User: A phenylalanine on one helix of the target sits at the site this nanobody is modelled against. The target is an antibiotic biosynthesis monooxygenase from Pseudoroseomonas.

Target: MLHVIAEFTARPGQEEALRQALEEVLAPTRAEDGCHEYTLLGDAARPGHLILRETWRDDAALDAHFGQPHMKRLIARFDALLAAPPAIHRLRELG

Starting binder: EVQLVESGGGVVQPGGSLRLSCVASRIKSKLQYMAWYRQTPGNQRDWLATINLESSTNYADSVKGRFTVSRDNAKNTVYLQMNSLRPEDTALYYCRDLLRQYWGQGTLVTVSS

The predicted pose of the binder on its target:
Amino acid sequence: MLHVIAEFTARPGQEEALRQALEEVLAPTRAEDGCHEYTLLGDAARPGHLILRETWRDDAALDAHFGQPHMKRLIARFDALLAAPPAIHRLRELG
Amino acid sequence: EVQLVESGGGVVQPGGSLRLSCVASRIKSKLQYMAWYRQTPGNQRDWLATINLESSTNYADSVKGRFTVSRDNAKNTVYLQMNSLRPEDTALYYCRDLLRQYWGQGTLVTVSS
Repeated sequence: MLHVIAEFTARPGQEEALRQALEEVLAPTRAEDGCHEYTLLGDAARPGHLILRETWRDDAALDAHFGQPHMKRLIARFDALLAAPPAIHRLRELG
Repeated sequence: EVQLVESGGGVVQPGGSLRLSCVASRIKSKLQYMAWYRQTPGNQRDWLATINLESSTNYADSVKGRFTVSRDNAKNTVYLQMNSLRPEDTALYYCRDLLRQYWGQGTLVTVSS
């Protein structure tokens, strides 16, 4: 099992647009082969700082995810929505 | 297992130009969302530019107008064209796969008379 934490910081004024863009990919991503969890979280201390908590079967499933049409459309919007590149952490369970 | 290899660094005079290359050695990397960073002694790596699969680009204010990022999909390569170089551009330059979080080993650029 591959665990992922992806962090996104909206440009000022793009907080709701970023939220909506990330919400749009939840259902199609959850339907992908090898997606076990895909949860959008808001950072209570920092509006516009959004987090995806994800669980994937393996690296191959995650790589295939980046190639899906819904993800290609989302990635194409990152420059307009994000203040900085996303921070993506690939993790393994230790406990 | 993606390897990113930067090249094209070297010594150049102020006002000069260099073109850096970043080649991905594994075929499965599509270079979907790539970035250039640089690191000066005693500082963190600074983001410079991004390029996506559709060749849409974005730049840090410090290099906008002087640096241009581009890609050649047939060669699995991303480039950084650096013009009007200044001594403060002296740094170790890295490319990065932003989706898969791989870094290259870096290529040194020295701008000195």

Where do they meet?

Reply: All structures and outcomes here are computed, with no experimental check. Numbering runs sequentially along each chain. That phenylalanine, the target's Phe66, meets binder Gln32 and Leu99. The site also spans the target's helical Ile75, Phe78 and Asp79, a loop around Pro85, and a strand carrying Ile88. Each design is compared with the template, the best binder so far.

User: Does K28T+S29Y improve binding? Neither CDR1 residue steadily touches the target.

Reply: No, predicted binding stays about the same. The replacements make no steady contact either, which probably explains it, although binder Trp47 and Thr50 lose contacts elsewhere.

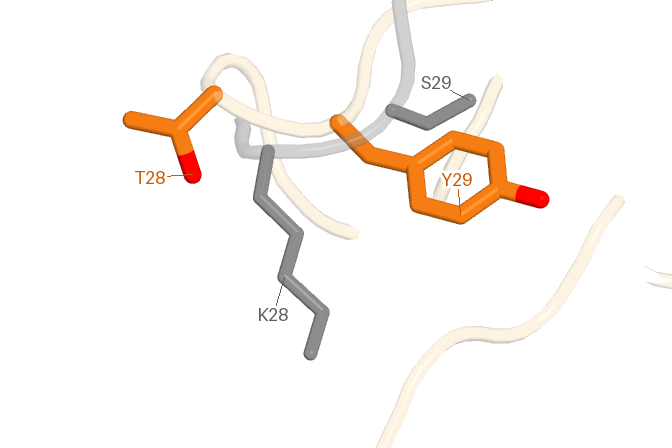
K28T+S29Y, with old side chains gray and new ones orange; target residues, blue in these views, are too distant to appear. The close-ups each come from a single predicted structure, whose polar contacts are dashed; the text follows the consensus of the predictions, so the two can differ.

User: What does L99V do to binding? Leu99 in CDR3 packs against the target's Phe66 and Ile75.

Reply: It sharply weakens predicted binding. Valine keeps Phe66 but loses Ile75, so in this pose it seems too short to bridge them.

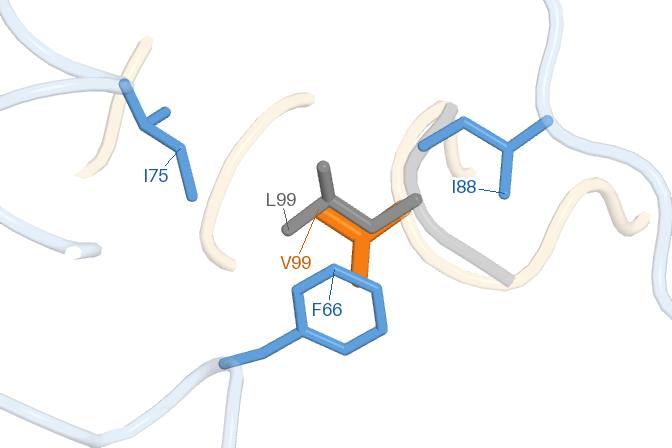
L99V beside target Phe66, Ile75 and Ile88.

User: Does S56D give the target a stronger partner? Ser56 in CDR2 only grazes the target's Asp79.

Reply: No, an equivalent one in the predictions. Aspartate also just brushes Asp79, perhaps too lightly for the like charges to matter.

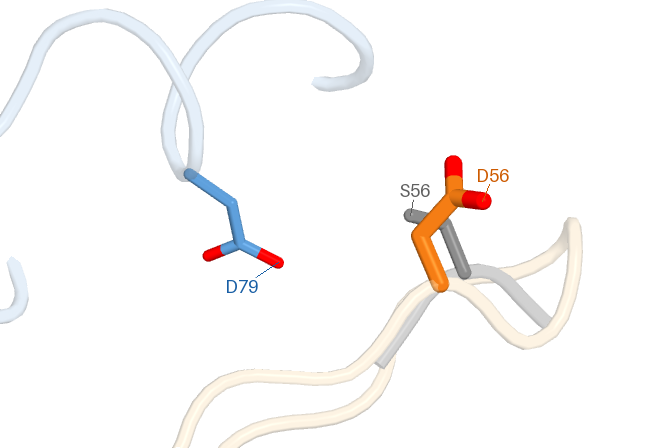
S56D near target Asp79.

User: What does T50N+S56R+N58Y+R100D do to the complex's strength? In CDR2, Thr50 hydrogen-bonds to the target's Asp79, Ser56 grazes it and Asn58 rests against it. Arg100 in CDR3 forms a salt bridge with the target's Asp63.

Reply: The modelled complex weakens greatly and has no reliable arrangement. Putting an acid opposite Asp63 is a plausible cause, but the four changes cannot be separated.

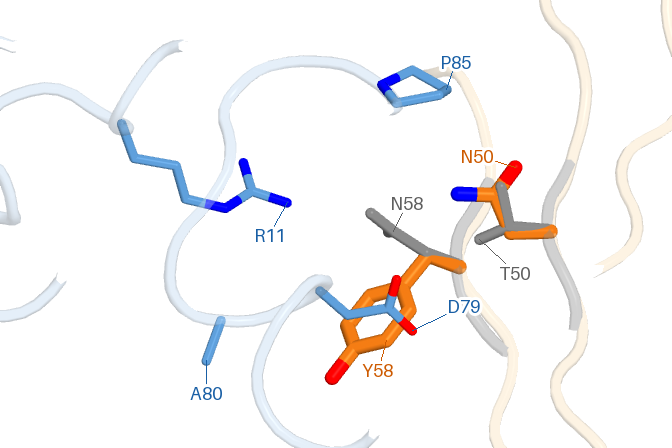
N58Y and T50N laid onto the template's pose, near target Asp79 and Pro85.

User: Is L99R+Q101W likely to harm binding? In CDR3, Leu99 touches the target's Phe66 and Ile75, and Gln101 its Ile88.

Reply: Yes, it is predicted to be very harmful, and the binder's placement becomes uncertain. A charge against nonpolar residues or tryptophan's bulk could be responsible.

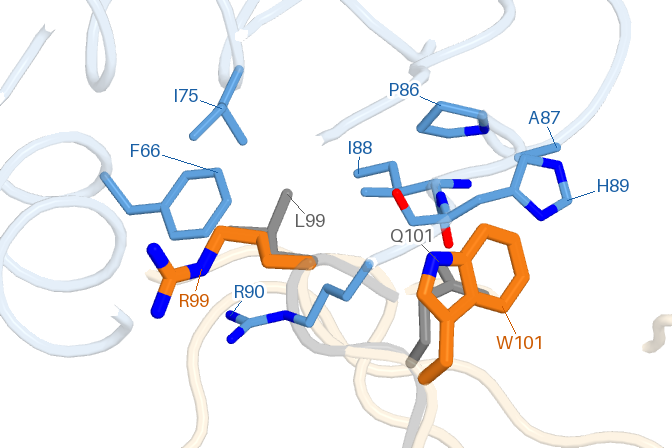
Q101W and L99R laid onto the template's pose, near target Phe66, Ile75 and Ile88.

User: Does Y33M improve binding? Tyr33 in CDR1 lies against the target's Ile75, Phe78 and Pro86 and hydrogen-bonds to its Asp79.

Reply: No, predicted binding is far worse, with no dependable pose. Methionine lacks both ring and hydroxyl, which this template may rely on.

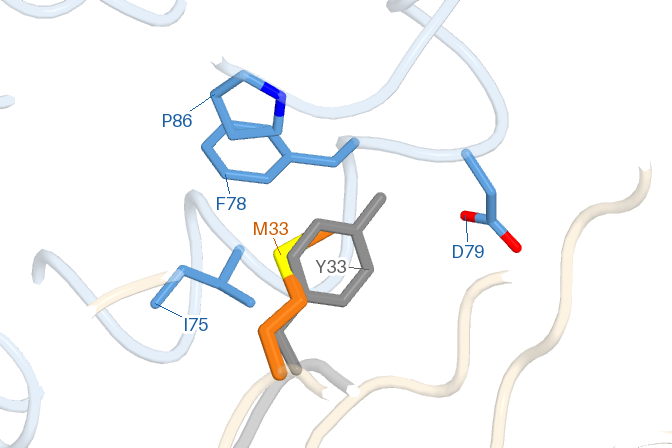
Y33M among target Ile75, Phe78, Asp79 and Pro86.

User: What does N52S+S56D+N58M+L99N do to binding? Asn52 in CDR2 skims the target's Ala76, Ser56 and Asn58 meet its Asp79, and Leu99 its Phe66 and Ile75.

Reply: It strengthens predicted binding, and this design becomes the template. The pose shifts. Met58 nestles against the target's Phe78, Asp79, Leu82 and Ala84, Asp56 meets its Ala76, and Ser52 skims its Ile75. Asn99 keeps Phe66 and gains a backbone hydrogen bond with the target's Arg90. Binder Glu54 now pairs with target Lys72, and binder Trp47 reaches target Ala84.

Binder Gln32, Tyr33 and Thr50 lose their hydrogen bonds. Broader nonpolar packing may outweigh that, though this design cannot assign credit to one change.

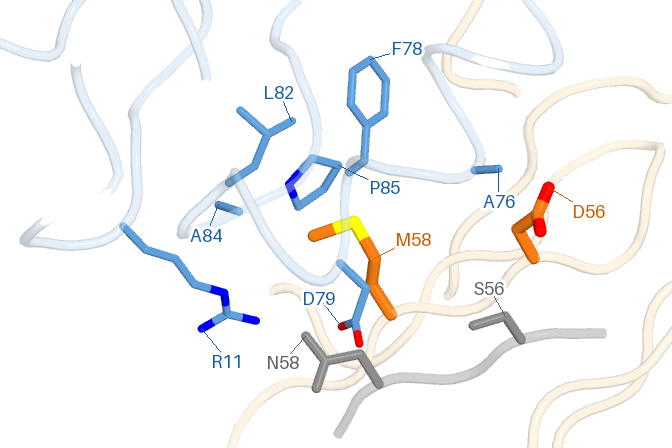
N58M and S56D near target Ala76, Phe78, Asp79, Leu82 and Ala84.

User: Does T50V give the target a stronger partner? Thr50 now only brushes the target's Pro85.

Reply: No, the predictions show an equivalent one, so threonine stays. Valine packs against Pro85, and binder Arg100 picks up target Asp59, but neither brings a clear gain here.

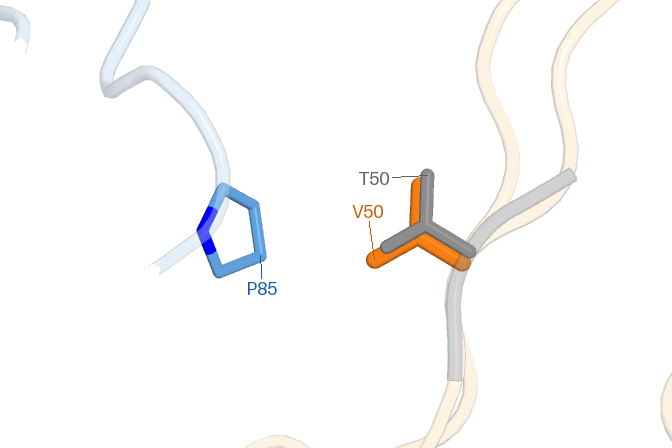
T50V beside target Pro85.

User: What does Q101H do to the complex's strength? Gln101 now hydrogen-bonds to the target's backbone at Ile88 and Arg90 and lies against its Ile88 and His89.

Reply: It weakens the modelled complex. Histidine keeps only the Ile88 hydrogen bond, and binder Tyr33 loses target Ile75. The ring may fit awkwardly along the strand, so the lost contacts need not be the cause.

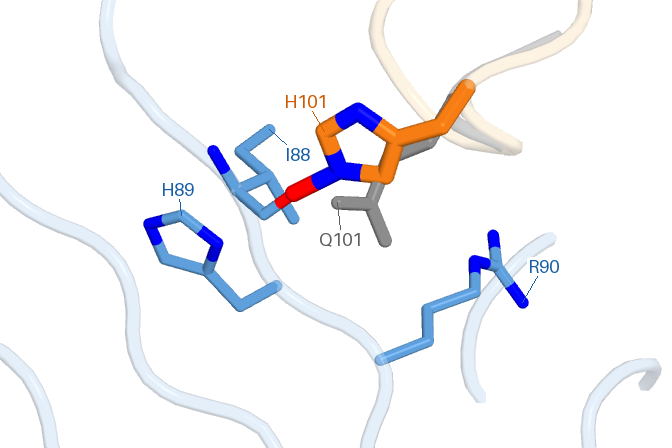
Q101H beside target Ile88, His89 and Arg90.

User: Is L98I likely to harm binding? Leu98 in CDR3 lightly touches the target's Pro85 and Ile88.

Reply: No, it is predicted to be neutral. Isoleucine settles against Pro85 while binder Gln101 loses its bond to target Arg90, possibly an even trade.

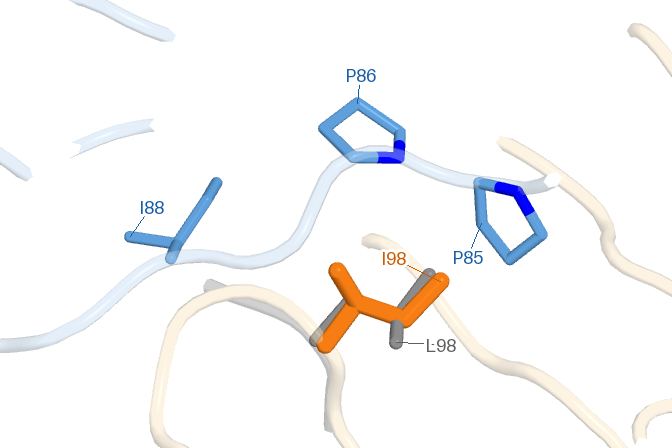
L98I near target Pro85, Pro86 and Ile88.

User: Does Y33M+Q101G improve binding? Tyr33 rests on the target's Ile75, Phe78 and Pro86, and Gln101 on its strand from Ile88 to Arg90.

Reply: Yes, predicted binding goes up, making this the template. Met33 holds Ile75 and Phe78, Gly101 has no steady contact, and binder Ser29 gains a hydrogen bond to target Asp63.

Y33M alone was very damaging in the starting binder, but tyrosine has since lost its bond to Asp79 and may be easier to replace. Glycine might also let CDR3 relax. Neither change is isolated on this template.

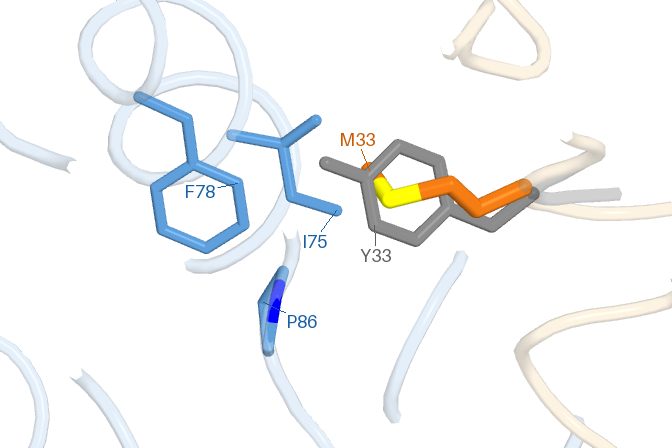
Y33M among target Ile75, Phe78 and Pro86.

User: What does E54Q+T57I do to binding? In CDR2, Glu54 packs against the target's Lys72 and forms a salt bridge with it, while Thr57 grazes its Asp79.

Reply: Nothing notable; predicted binding holds steady. Gln54 keeps the packing without the salt bridge, and Ile57 remains peripheral. Binder Lys64 also loses a like-charge encounter with target Arg11. The salt bridge appears dispensable here.

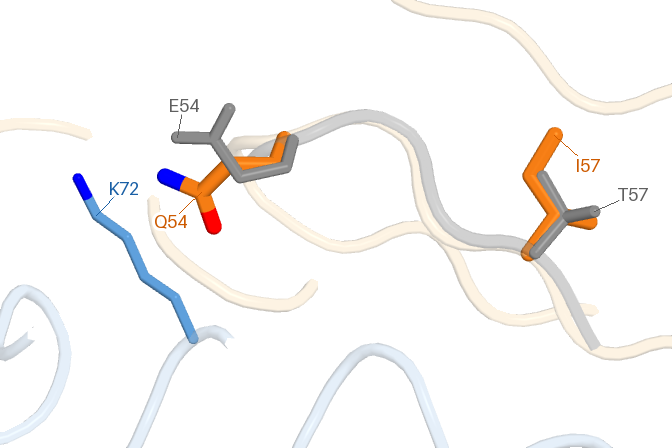
E54Q+T57I, with target Lys72.

User: Does M58N give the target a stronger partner? Met58 touches the target's Phe78, Asp79, Leu82 and Ala84.

Reply: No, a far weaker one in the predictions. Asparagine retains only Asp79. This single reversal suggests that the template depends on a long, nonpolar side chain reaching the patch between helix and loop.

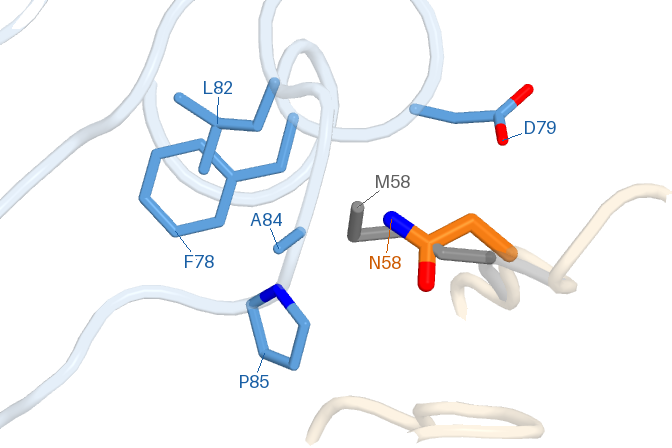
M58N near target Phe78, Asp79, Leu82 and Ala84.

User: What does S52N+L98R+N99D+R100Q do to the complex's strength? Ser52 skims the target's Ile75, Leu98 rests on its Pro85, and Asn99 meets its Phe66 and Arg90. Arg100 pairs with the target's Asp63 but sits near its positively charged Arg90.

Reply: The modelled complex is much weaker, with no trustworthy pose. The changes remove the partner for Asp63 and put charges beside Pro85 and Phe66, any of which could contribute.

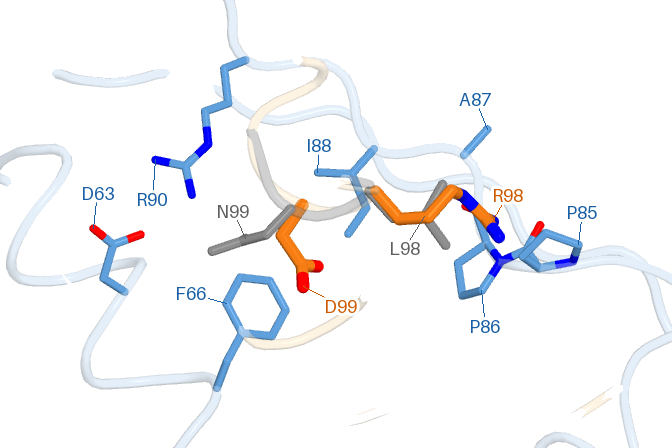
L98R and N99D laid onto the template's pose, near target Asp63, Phe66, Pro85 and Arg90.

User: Is E54L+M58V likely to harm binding? Glu54 pairs with the target's Lys72, and Met58 covers its patch around Phe78 and Leu82.

Reply: Yes, the predicted harm is large, and no pose is convincing. Valine is nonpolar but probably too short, which fits the asparagine result. Leu54 may share the blame.

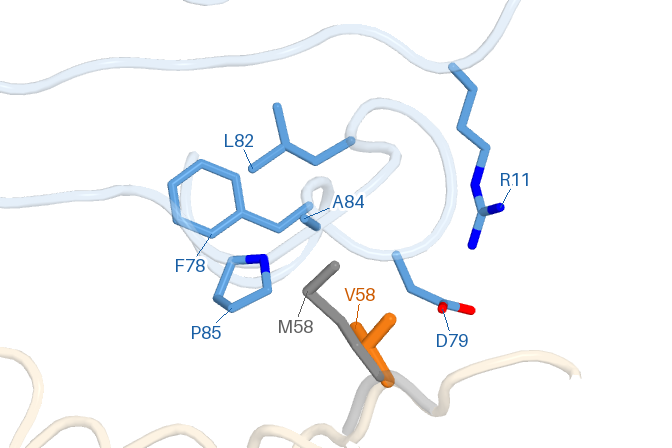
M58V laid onto the template's pose, near target Phe78, Asp79, Leu82 and Ala84.

User: Does T50V improve binding on this template? Thr50 makes only slight contact with the target's Pro85.

Reply: Yes, predicted binding goes up, and the change is kept. Valine replaces a hydroxyl with a methyl and packs against Pro85, which suits that nonpolar ring. Binder Met33 trades target Ile75 for Pro86, and binder Leu98 leaves Pro85. The same change was neutral before Y33M+Q101G, so its value seems to depend on its surroundings; the contacts do not fully explain why.

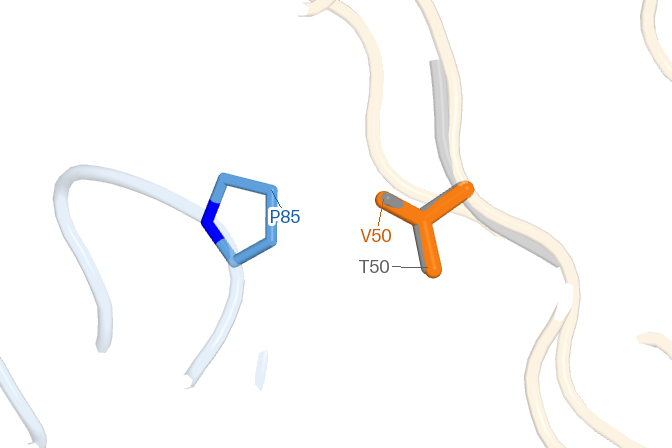
T50V against target Pro85.

User: Which design is best overall?

Reply: That one, carrying Y33M+T50V+N52S+S56D+N58M+L99N+Q101G. It is predicted to bind far better than the starting nanobody, with a confidently modelled interface.

Final binder: EVQLVESGGGVVQPGGSLRLSCVASRIKSKLQMMAWYRQTPGNQRDWLAVISLESDTMYADSVKGRFTVSRDNAKNTVYLQMNSLRPEDTALYYCRDLNRGYWGQGTLVTVSS

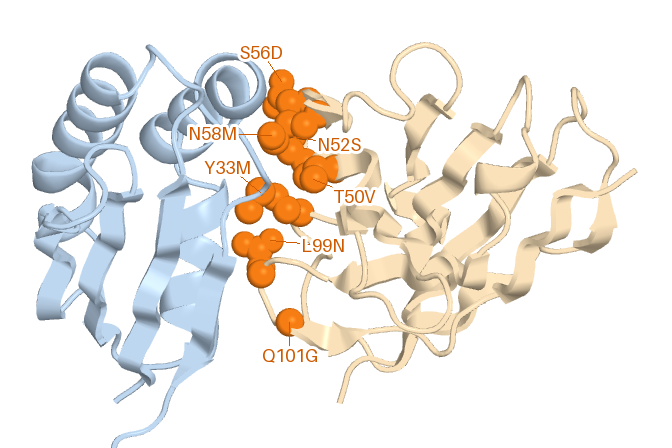
The final complex, with the target pale blue, the binder pale orange and changed side chains as orange spheres.

User: What does this target want from a binder?

Reply: The predictions favor nonpolar cover over the target's helix and adjoining loop. The clearest case is a long, flexible methionine at binder position 58, against target Phe78, Leu82 and Ala84. Binder Met33, Trp47 and Val50 extend that cover across target Phe78 and Ala84 to Pro86.

Around it, the favored design places binder Asn99 against target Phe66 and Arg90, binder Arg100 and Ser29 against target Asp63, and binder Asp56 against target Ala76. Binder Glu54 meets target Lys72, though glutamine appears to serve too.

The predictions argue against short side chains at binder position 58 and histidine at 101. Designs that put a charge at 98 or 99, or remove Arg100, also fare badly, though always with other changes present. At binder positions 33 and 50, the favored side chain depends on the pose and neighbors.